# Substitutions in a nanobody designed against RuvA

The starting design was a nanobody modelled against bacterial RuvA, a subunit of the Holliday junction branch migration complex. It sat on the target mainly through its CDR2 and CDR3 loops. All structures and binding effects described here were inferred by computation, and none was observed in an experiment.

Target sequence: MIAILEGTLIDPGPHAVVMVGGLGLQVQVSGLAAETLPRVGESVRLWTHLSVREDAWSLYGFPDPGEREMFRLLISVSGIGPKVAMGMLSRATAAAIAGHLAAGDERALAALPGIGKKSAARLVVELGRRVPTLSTDGAGGVMASGGPLYEAVAVLGAMGLPATAAENALRRAREQDAELETDLERWVKAALRHI

Starting nanobody: QVQLVESGGGLVQAGGSLRLSCAASGYSISGLDMGWFRQAPGKEREGVAAMYGYSGSTLYADSVKGRFTISRDKGKNTVYLQMDSLKPEDTATYYCAAKYIFSPSNEYTHWGQGTQVTVSS

Co-folded model of the target and the binder:
């Protein structure tokens, strides 16, 4: 819903306030990102994720789309909510987390706040193949934001499908028509035939 | 003030490879969103590849996906463009450009002088 927030920084993070046309919007940023925010009174742009629950609206802010994409990947895993995901991003950048996931490094993941052995193992199983589109600095790999599969899983997740079921359905549809991954709407519609 | 210096351009045969370098000074590349742009004679400047300074996430033009790779070395404060499987249509002047992370503007505000890449058939 709210994808980008531009305004004047009024309060620093992690519970930042950005003034937009007379409205002060509270935006949660990771502890690591908060250390890189400009000075109070300066202009800022954040990529955002709105979380809507029965009793609260929470706006999460990120320095770039790659961080937001990692946040969305993390919360797609059972047992990983927005608070835990922001805690992980407060200790490591998206690139560092992507590196741990790609390497299957469960111990490095379990060292992050709120992540135990079970959650670390689940993260590797569910996200390890999806994260090859992200790489660490200086690694010489190709790094791309999220990839089509991640976007399609997120759409099906918003419709109520578990991430594993969504991924399986999307892969089955792609096996029948490889061109589907170039058109998000068509891919999602085709995947619904395989659940 | 951020200054960007490109190097590594030259003449190469089709199918060959070339690596461009963009040395930044005056600011850490971790605080800069950086990109490679190119302009062929008589054409508009176009984006080729970009990297977000905070996350290291990358973007590529469709015409270069799978052939070009943007990377960086924070220790040398340098961004690279590895160009493989070069085609004559890749012939252009290549520019490194930067903008500050968190900047509201989508425009790259700092530009290098450019380096020529020529791909012969």
């Amino acid at each position: 819903m709210i994808a980008i927030l531009e305004g004047t920084l009024i309060d620093p993070g992690p519970h930042a306030v950005v003034m937009v046309g007379g409205l002060g919007l509270q935006v949660q940023v990771s502890g690591l990102a908060a250390e890189t925010l400009p000075r109070v009174g300066e202009s800022v742009r954040l990529w955002t994720h709105l979380s809507v629950r029965e009793d609260a609206w929470s706006l999460y802010g990120f320095p770039d789309p790659g961080e937001r994409e990692m946040f969305r990947l993390l919360i797609s895993v059972s047992g990983i909510g927005p608070k835990v995901a922001m805690g992980m991003l407060s200790r490591a950048t998206a690139a560092a987390i992507a590196g741990h996931l790609a390497a299957g490094d469960e111990r490095a993941l379990a060292a992050l706040p709120g992540i135990g052995k079970k959650s670390a193992a689940r993260l590797v199983v569910e996200l390890g193949r999806r994260v090859p589109t992200l790489s660490t600095d200086g690694a010489g790999g190709v790094m791309a934001s999220g990839g089509p599969l991640y976007e399609a899983v997120a759409v099906l997740g918003a419709m109520g499908l578990p991430a594993t079921a969504a991924e399986n359905a999307l892969r089955r549809a792609r096996e029948q028509d490889a061109e589907l991954e170039t058109d998000l709407e068509r891919w999602v519609k085709a995947a619904l035939r395989h659940i | 003030q951020v200054q960007l210096v490109e190097s590594g351009g030259g003449l190469v045969q089709a199918g060959g490879s070339l690596r461009l370098s963009c040395a930044a000074s005056g600011y850490s590349i971790s605080g800069l969103d950086m990109g490679w742009f190119r302009q062929a004679p008589g054409k508009e400047r176009e984006g080729v590849a970009a990297m977000y300074g905070y996350s290291g996430s990358t973007l590529y033009a469709d015409s270069v996906k799978g052939r070009f790779t943007i990377s960086r070395d924070k220790g040398k404060n340098t961004v690279y463009l590895q160009m493989d499987s070069l085609k004559p249509e890749d012939t252009a002047t290549y520019y490194c450009a930067a903008k500050y992370i968190f900047s509201p503007s989508n425009e790259y505000t700092h530009w290098g002088q450019g380096t020529q890449v020529t791909v012969s058939s």

In CDR2, Y52 rested against target D64 and P65, Y54 lay among target A33, P63 and E67, and S55 hydrogen-bonded to target D64. In CDR3, F102 occupied a largely nonpolar patch, while P104 and N106 hydrogen-bonded to target R45. Framework R72 and K74 formed salt bridges with target D137. Residues are numbered sequentially along each chain, not by an antibody scheme.

Each round modified the incumbent, the best design up to that point.

## Round 1: Y52→E and S105→I

Binder Y52 had leaned on target D64 and P65, and binder S105 had grazed target R45. The pair was predicted to diminish binding greatly and was discarded. No reliable pose emerged. Glutamate may have been repelled by target D64, but the two effects could not be separated.

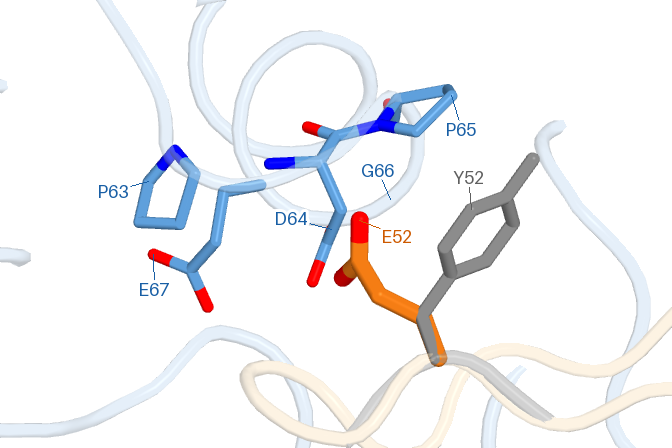
Y52→E near target D64 and P65, with the old side chain gray, the new one orange and target residues blue. Here and below, any dashes link polar atoms that lie close in one sampled model; the text counts only contacts that most of the models share.

## Round 2: S105→E

Glutamate replaced the serine that brushed target R45. Predicted affinity was much lower, and the starting design remained the incumbent. The variant could not be placed with confidence, so a nearby opposite charge was evidently not enough. Serine's marginal contact did not explain the loss.

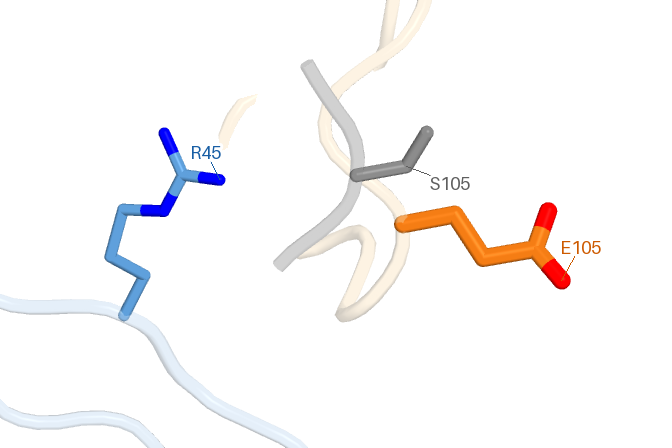
S105→E beside target R45.

## Round 3: Y54→A and S57→P

Binder Y54 had contacted target A33, P63 and E67, while binder S57 lightly touched target G66 and L134. The combination was computed to be highly unfavorable and was dropped. Its pose was uncertain. Alanine probably gave up useful packing, and proline may have distorted CDR2.

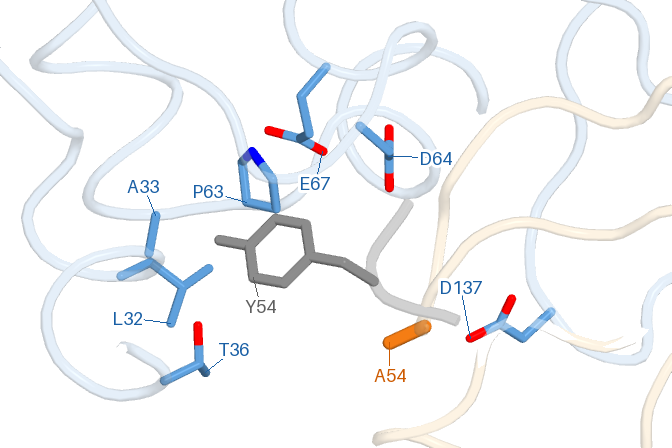
Y54→A among target L32, A33, P63 and E67.

## Round 4: S55→R

The serine had hydrogen-bonded to target D64 through both backbone and side chain, close against target G66 and E67. With arginine, the modelled interaction became far weaker, so serine stayed. No dependable pose was found, perhaps because a long side chain could not fit this compact polar site.

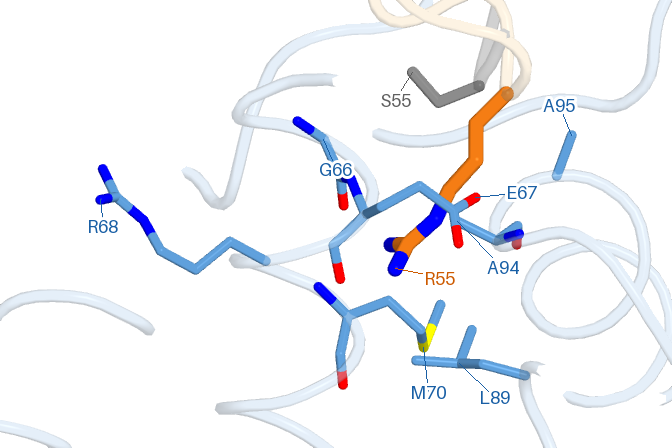
S55→R near target G66, E67, A94 and A95.

## Round 5: F102→P and S105→V

Binder F102 had nestled among target T36, L37, P38, V44, L46 and P63, pairing its backbone with that of target R45, which binder S105 skimmed. The variant was far inferior by the score and was rejected. Its placement was unresolved. Proline lacks both an aromatic ring and a backbone NH, plausible costs here, though valine may also have contributed.

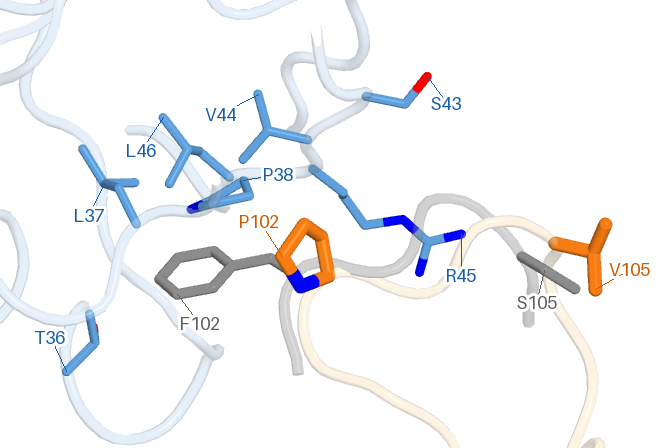
F102→P and S105→V with target T36, L37, P38, V44 and R45.

## Round 6: Y52→F and S55→G

Both binder residues had engaged target D64, Y52 by packing and S55 by hydrogen bonds. Predicted affinity fell sharply, leaving the incumbent in place. No trustworthy pose resulted. Each substitution removed a hydroxyl and glycine added flexibility, any of which could have mattered.

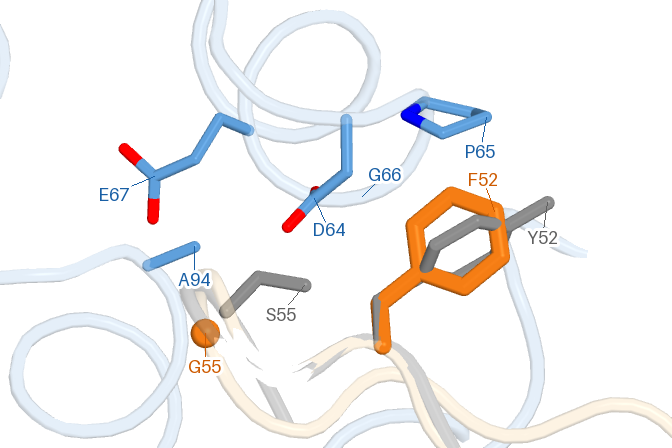
Y52→F and S55→G near target D64, P65, G66 and E67.

## Round 7: F102→K

Lysine replaced the ring that lay against target L37, V44, L46 and their neighbors. This was predicted to diminish binding severely, and phenylalanine was retained. The variant had no clear pose, consistent with the cost of putting a charge into a nonpolar patch.

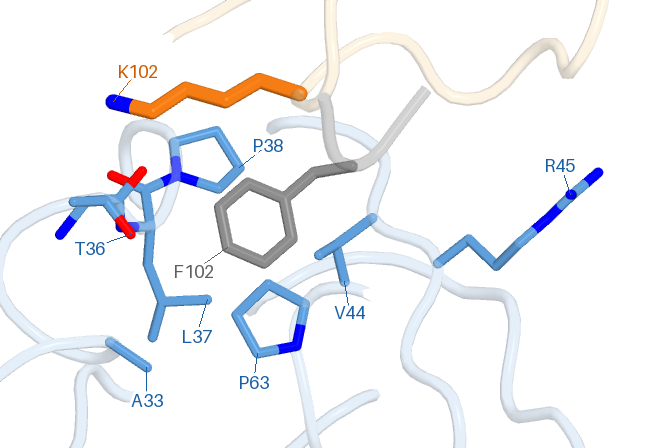
F102→K among target T36, L37, P38, V44 and P63.

## Round 8: G56→I and S103→I

Binder G56 had made no consistent contact, and binder S103 had only grazed target R45. The modelled interaction weakened greatly, and neither substitution was kept. The pose was uncertain and the old contacts offered no explanation, although branched side chains might have strained the loops.

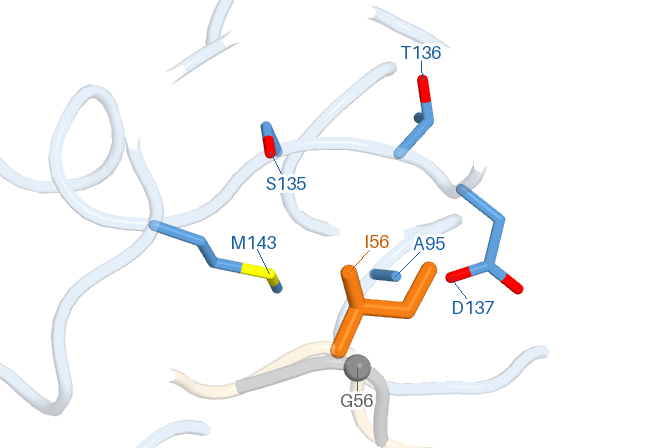
G56→I near target A95, T136, D137 and M143.

## Round 9: L59→I

This CDR2 leucine had no stable contact with the target. Its isomer left predicted affinity about the same and was not adopted. I59 reached target M143 in a shifted pose, while binder R72 lost its bonds to target D137 and G138. The gain and losses may have offset each other.

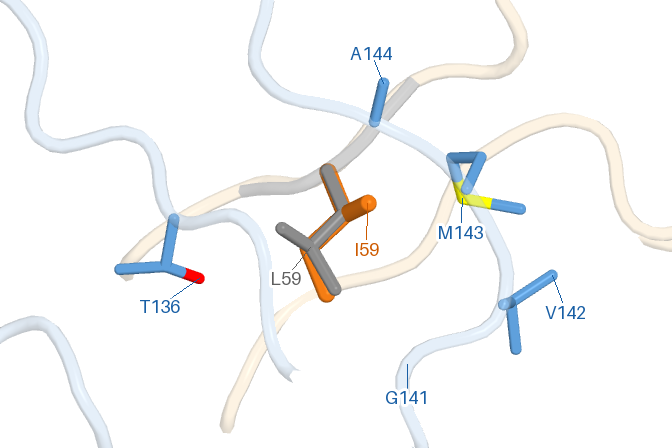
L59→I beside target V142, M143 and A144.

## Round 10: S105→W

A bulky aromatic replaced the serine at the edge of target R45. It was computed to be strongly unfavorable and was set aside. No convincing pose formed. Since glutamate alone had fared similarly, CDR3 may need a small residue here to hold its shape.

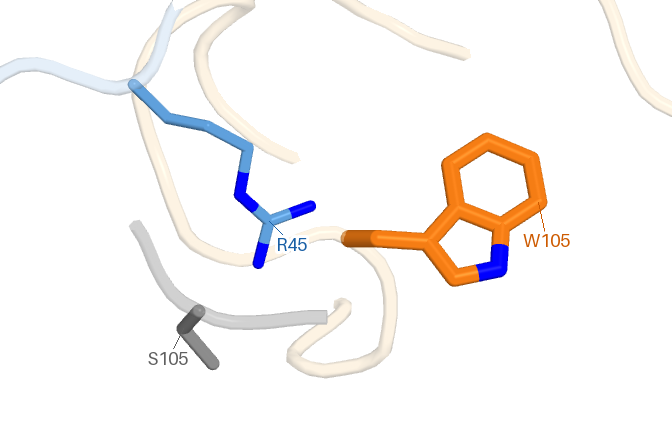
S105→W next to target R45.

## Round 11: S57→F

Binder S57 had made only glancing contact with target G66 and L134. Phenylalanine was predicted to boost binding, and this variant became the incumbent.

The ring packed against target G66, A94, A95, A98, L134 and T136, probably covering nonpolar surface that serine was too small to reach. The pose shifted, bringing binder A50 and Y52 onto target V142 and breaking the bonds from binder R72 to target D137 and G138. Those framework bonds thus appeared dispensable.

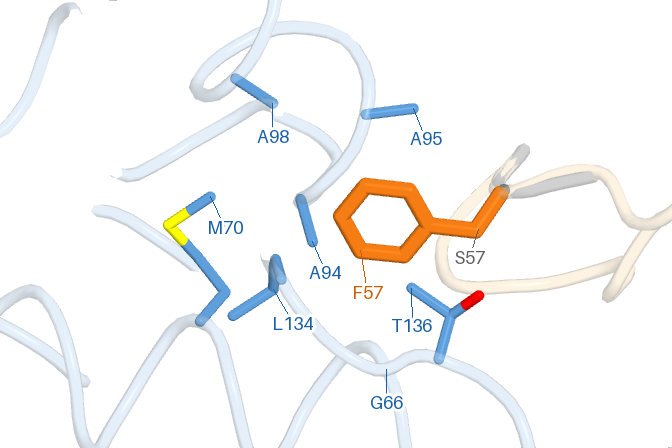
S57→F among target G66, A94, A95, A98, L134 and T136.

## Round 12: S55→L and F102→I

In the incumbent, binder S55 bonded to target D64 and the target A95 backbone, and binder F102 covered the patch around target L37 and V44. The pair proved far inferior by the score and was discarded. It gave no reliable pose. Leucine could not supply serine's side-chain hydrogen bond, and isoleucine offered less surface than a ring; either might have been responsible.

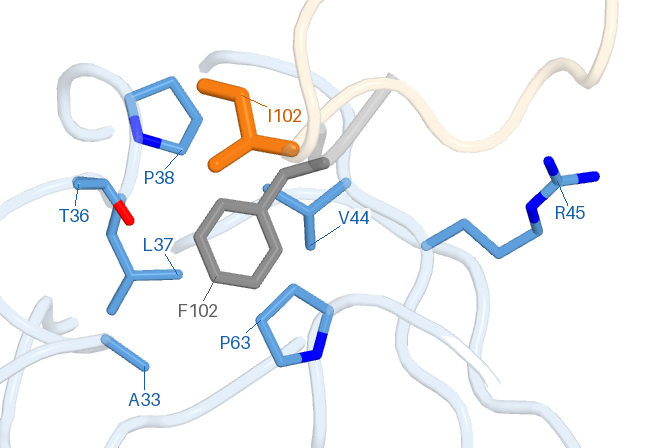
F102→I near target T36, L37, V44 and P63.

## Round 13: Y54→F and F102→W

Binder Y54 had packed against target L32, A33, P63 and E67, hydrogen-bonding to target S30 and the A33 backbone. Binder F102 lay in the adjoining patch around target L37. Predicted affinity was higher, and both substitutions were carried forward.

F54 kept the packing without the hydrogen bonds. W102 preserved the old contacts, reached target F62, and hydrogen-bonded to both the side chain and backbone of target T36. The larger ring and its NH donor offer a plausible explanation, but neither substitution was tested alone.

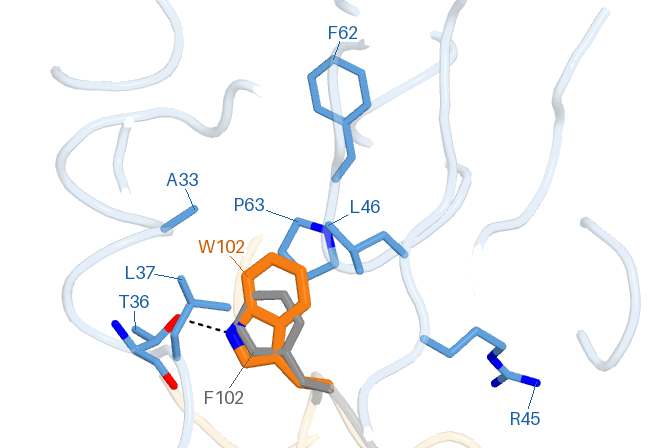
F102→W among target T36, L37, L46, F62 and P63.

## Round 14: S55→G and I101→Y

Binder S55 had linked target D64 with the backbone of target A94 and A95, while binder I101 rested on target T36 and P63. The modelled interaction grew much weaker, and the incumbent stood.

Y101 kept that packing and added a hydrogen bond to the target A33 backbone, but G55 made only faint contacts. The pose moved, pulling binder Y52 off target D64 and P65. Loss of the serine's bonds was a likely contributor, though it was not isolated.

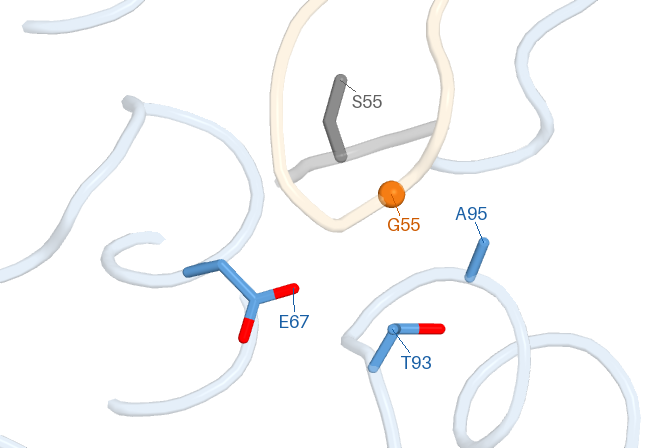
S55→G near target E67, T93 and A95.

## Round 15: Y52→L

The tyrosine had lain across target D64 and P65. Leucine was computed to be very unfavorable and was not kept. It touched only target D64, and in the altered pose binder F57 lost target L134 and binder L59 lost target M143. New contacts around target M159 evidently did not compensate, suggesting that tyrosine helped position CDR2.

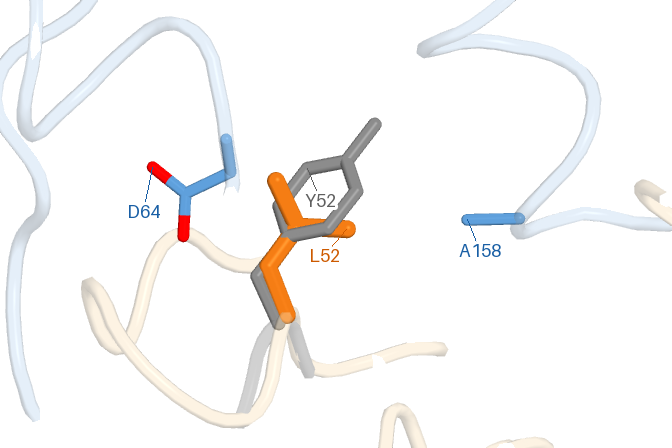
Y52→L with target D64 and A158.

## Round 16: G56→D

Binder G56 had just brushed target A95. Aspartate was roughly equal by the score, so glycine remained. D56 packed against target T93, while binder S55 lost its backbone bond to target A94, possibly an even trade.

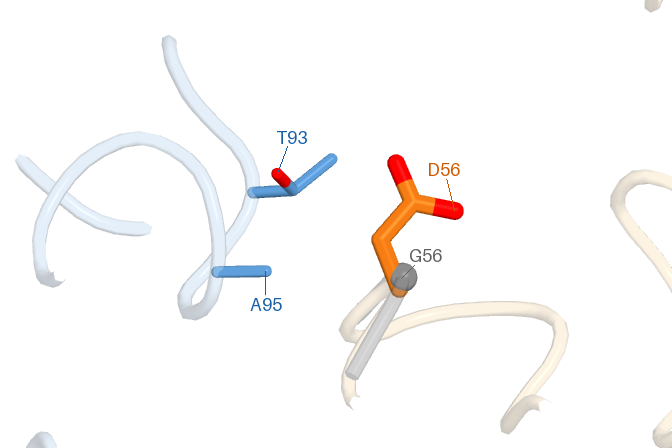
G56→D beside target T93 and A95.

## Round 17: F54→M and L59→K

Binder F54 had contacted target L32, A33, P63 and E67, and binder L59 by now lay against target D137, V142 and M143. Together the substitutions made the modelled interaction stronger, and both entered the incumbent.

M54 exchanged target E67 for T36, K59 retained only target M143, and binder A50 regained contact with that methionine. The flexible M54 may have fitted its nonpolar site better, and lysine may have suited the nearby acidic residues, although it formed no salt bridge. The contacts did not establish which mattered.

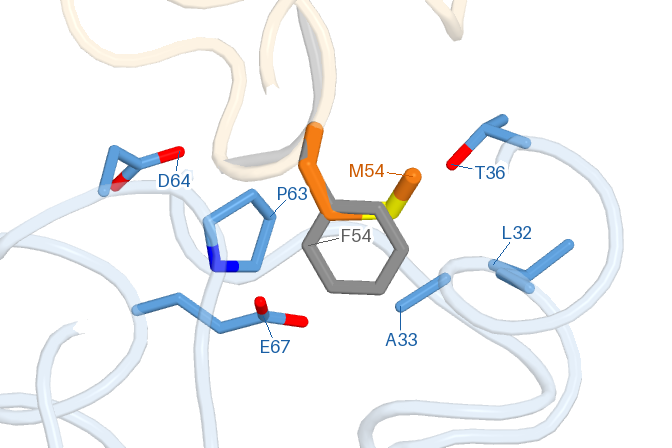
F54→M among target L32, A33, T36, P63 and E67.

## Round 18: Y27→F and S55→N

Binder Y27, in CDR1, had hydrogen-bonded to the target T36 backbone, and binder S55 still bridged target D64, A94 and A95. Predicted affinity was far lower, and the pair was rejected.

F27 merely packed against target T36. N55 hydrogen-bonded to target D64, E67, A94 and A95, but the pose shifted, separating binder D33 and A50 from target V142 and binder Y52 from target D64. The longer asparagine may have displaced CDR2 despite its bonds, or the missing tyrosine hydroxyl may have mattered.

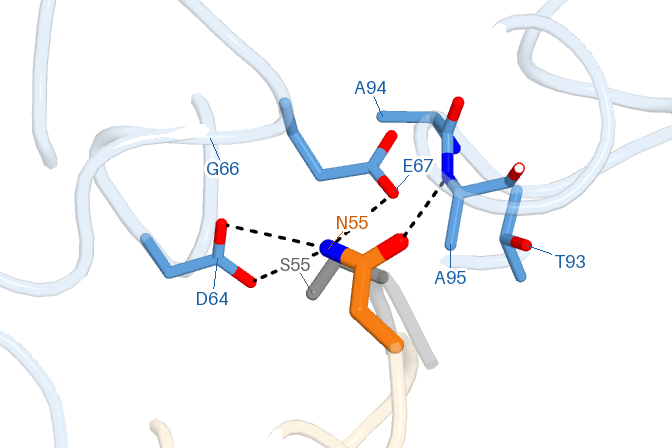
S55→N near target D64, E67, A94 and A95.

## The design with Y54→M, S57→F, L59→K and F102→W

The best design came from round 17. It was far superior to the start by the score, and its interface was predicted with confidence.

Final nanobody: QVQLVESGGGLVQAGGSLRLSCAASGYSISGLDMGWFRQAPGKEREGVAAMYGMSGFTKYADSVKGRFTISRDKGKNTVYLQMDSLKPEDTATYYCAAKYIWSPSNEYTHWGQGTQVTVSS

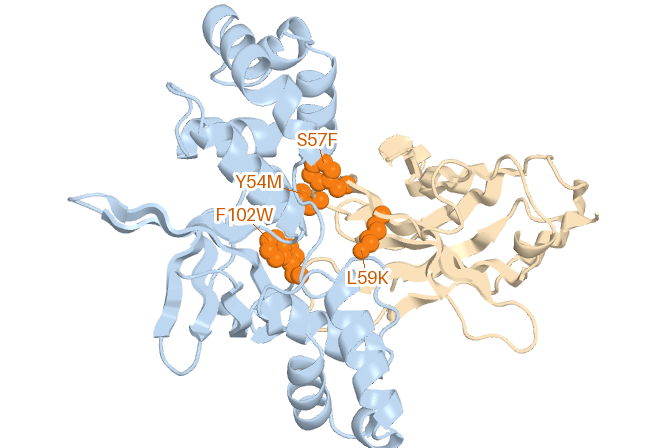
The final complex, with the target pale blue, the binder pale orange and side chains that differ from the start as orange spheres.

## What the predictions favored

The predictions favored nonpolar packing at three binder positions. Position 102 suited a large aromatic against target L37, V44, L46 and P63, with tryptophan also bonding to target T36. Position 57 suited phenylalanine against target A94, A95, A98 and L134, the only gain traced to a single substitution. Position 54 suited a sizeable hydrophobic residue near target L32 and A33, and needed no hydroxyl.

Around target D64, they favored keeping binder Y52 and the small, hydrogen-bonding S55, since every variant that replaced either was computed to be much worse. Binder positions 56 and 59 were more permissive, accepting aspartate at the former and isoleucine or lysine at the latter.

The computed results argued against charged or nonaromatic residues at binder position 102, and against enlarging binder S105, which appeared sensitive even though it scarcely met the target.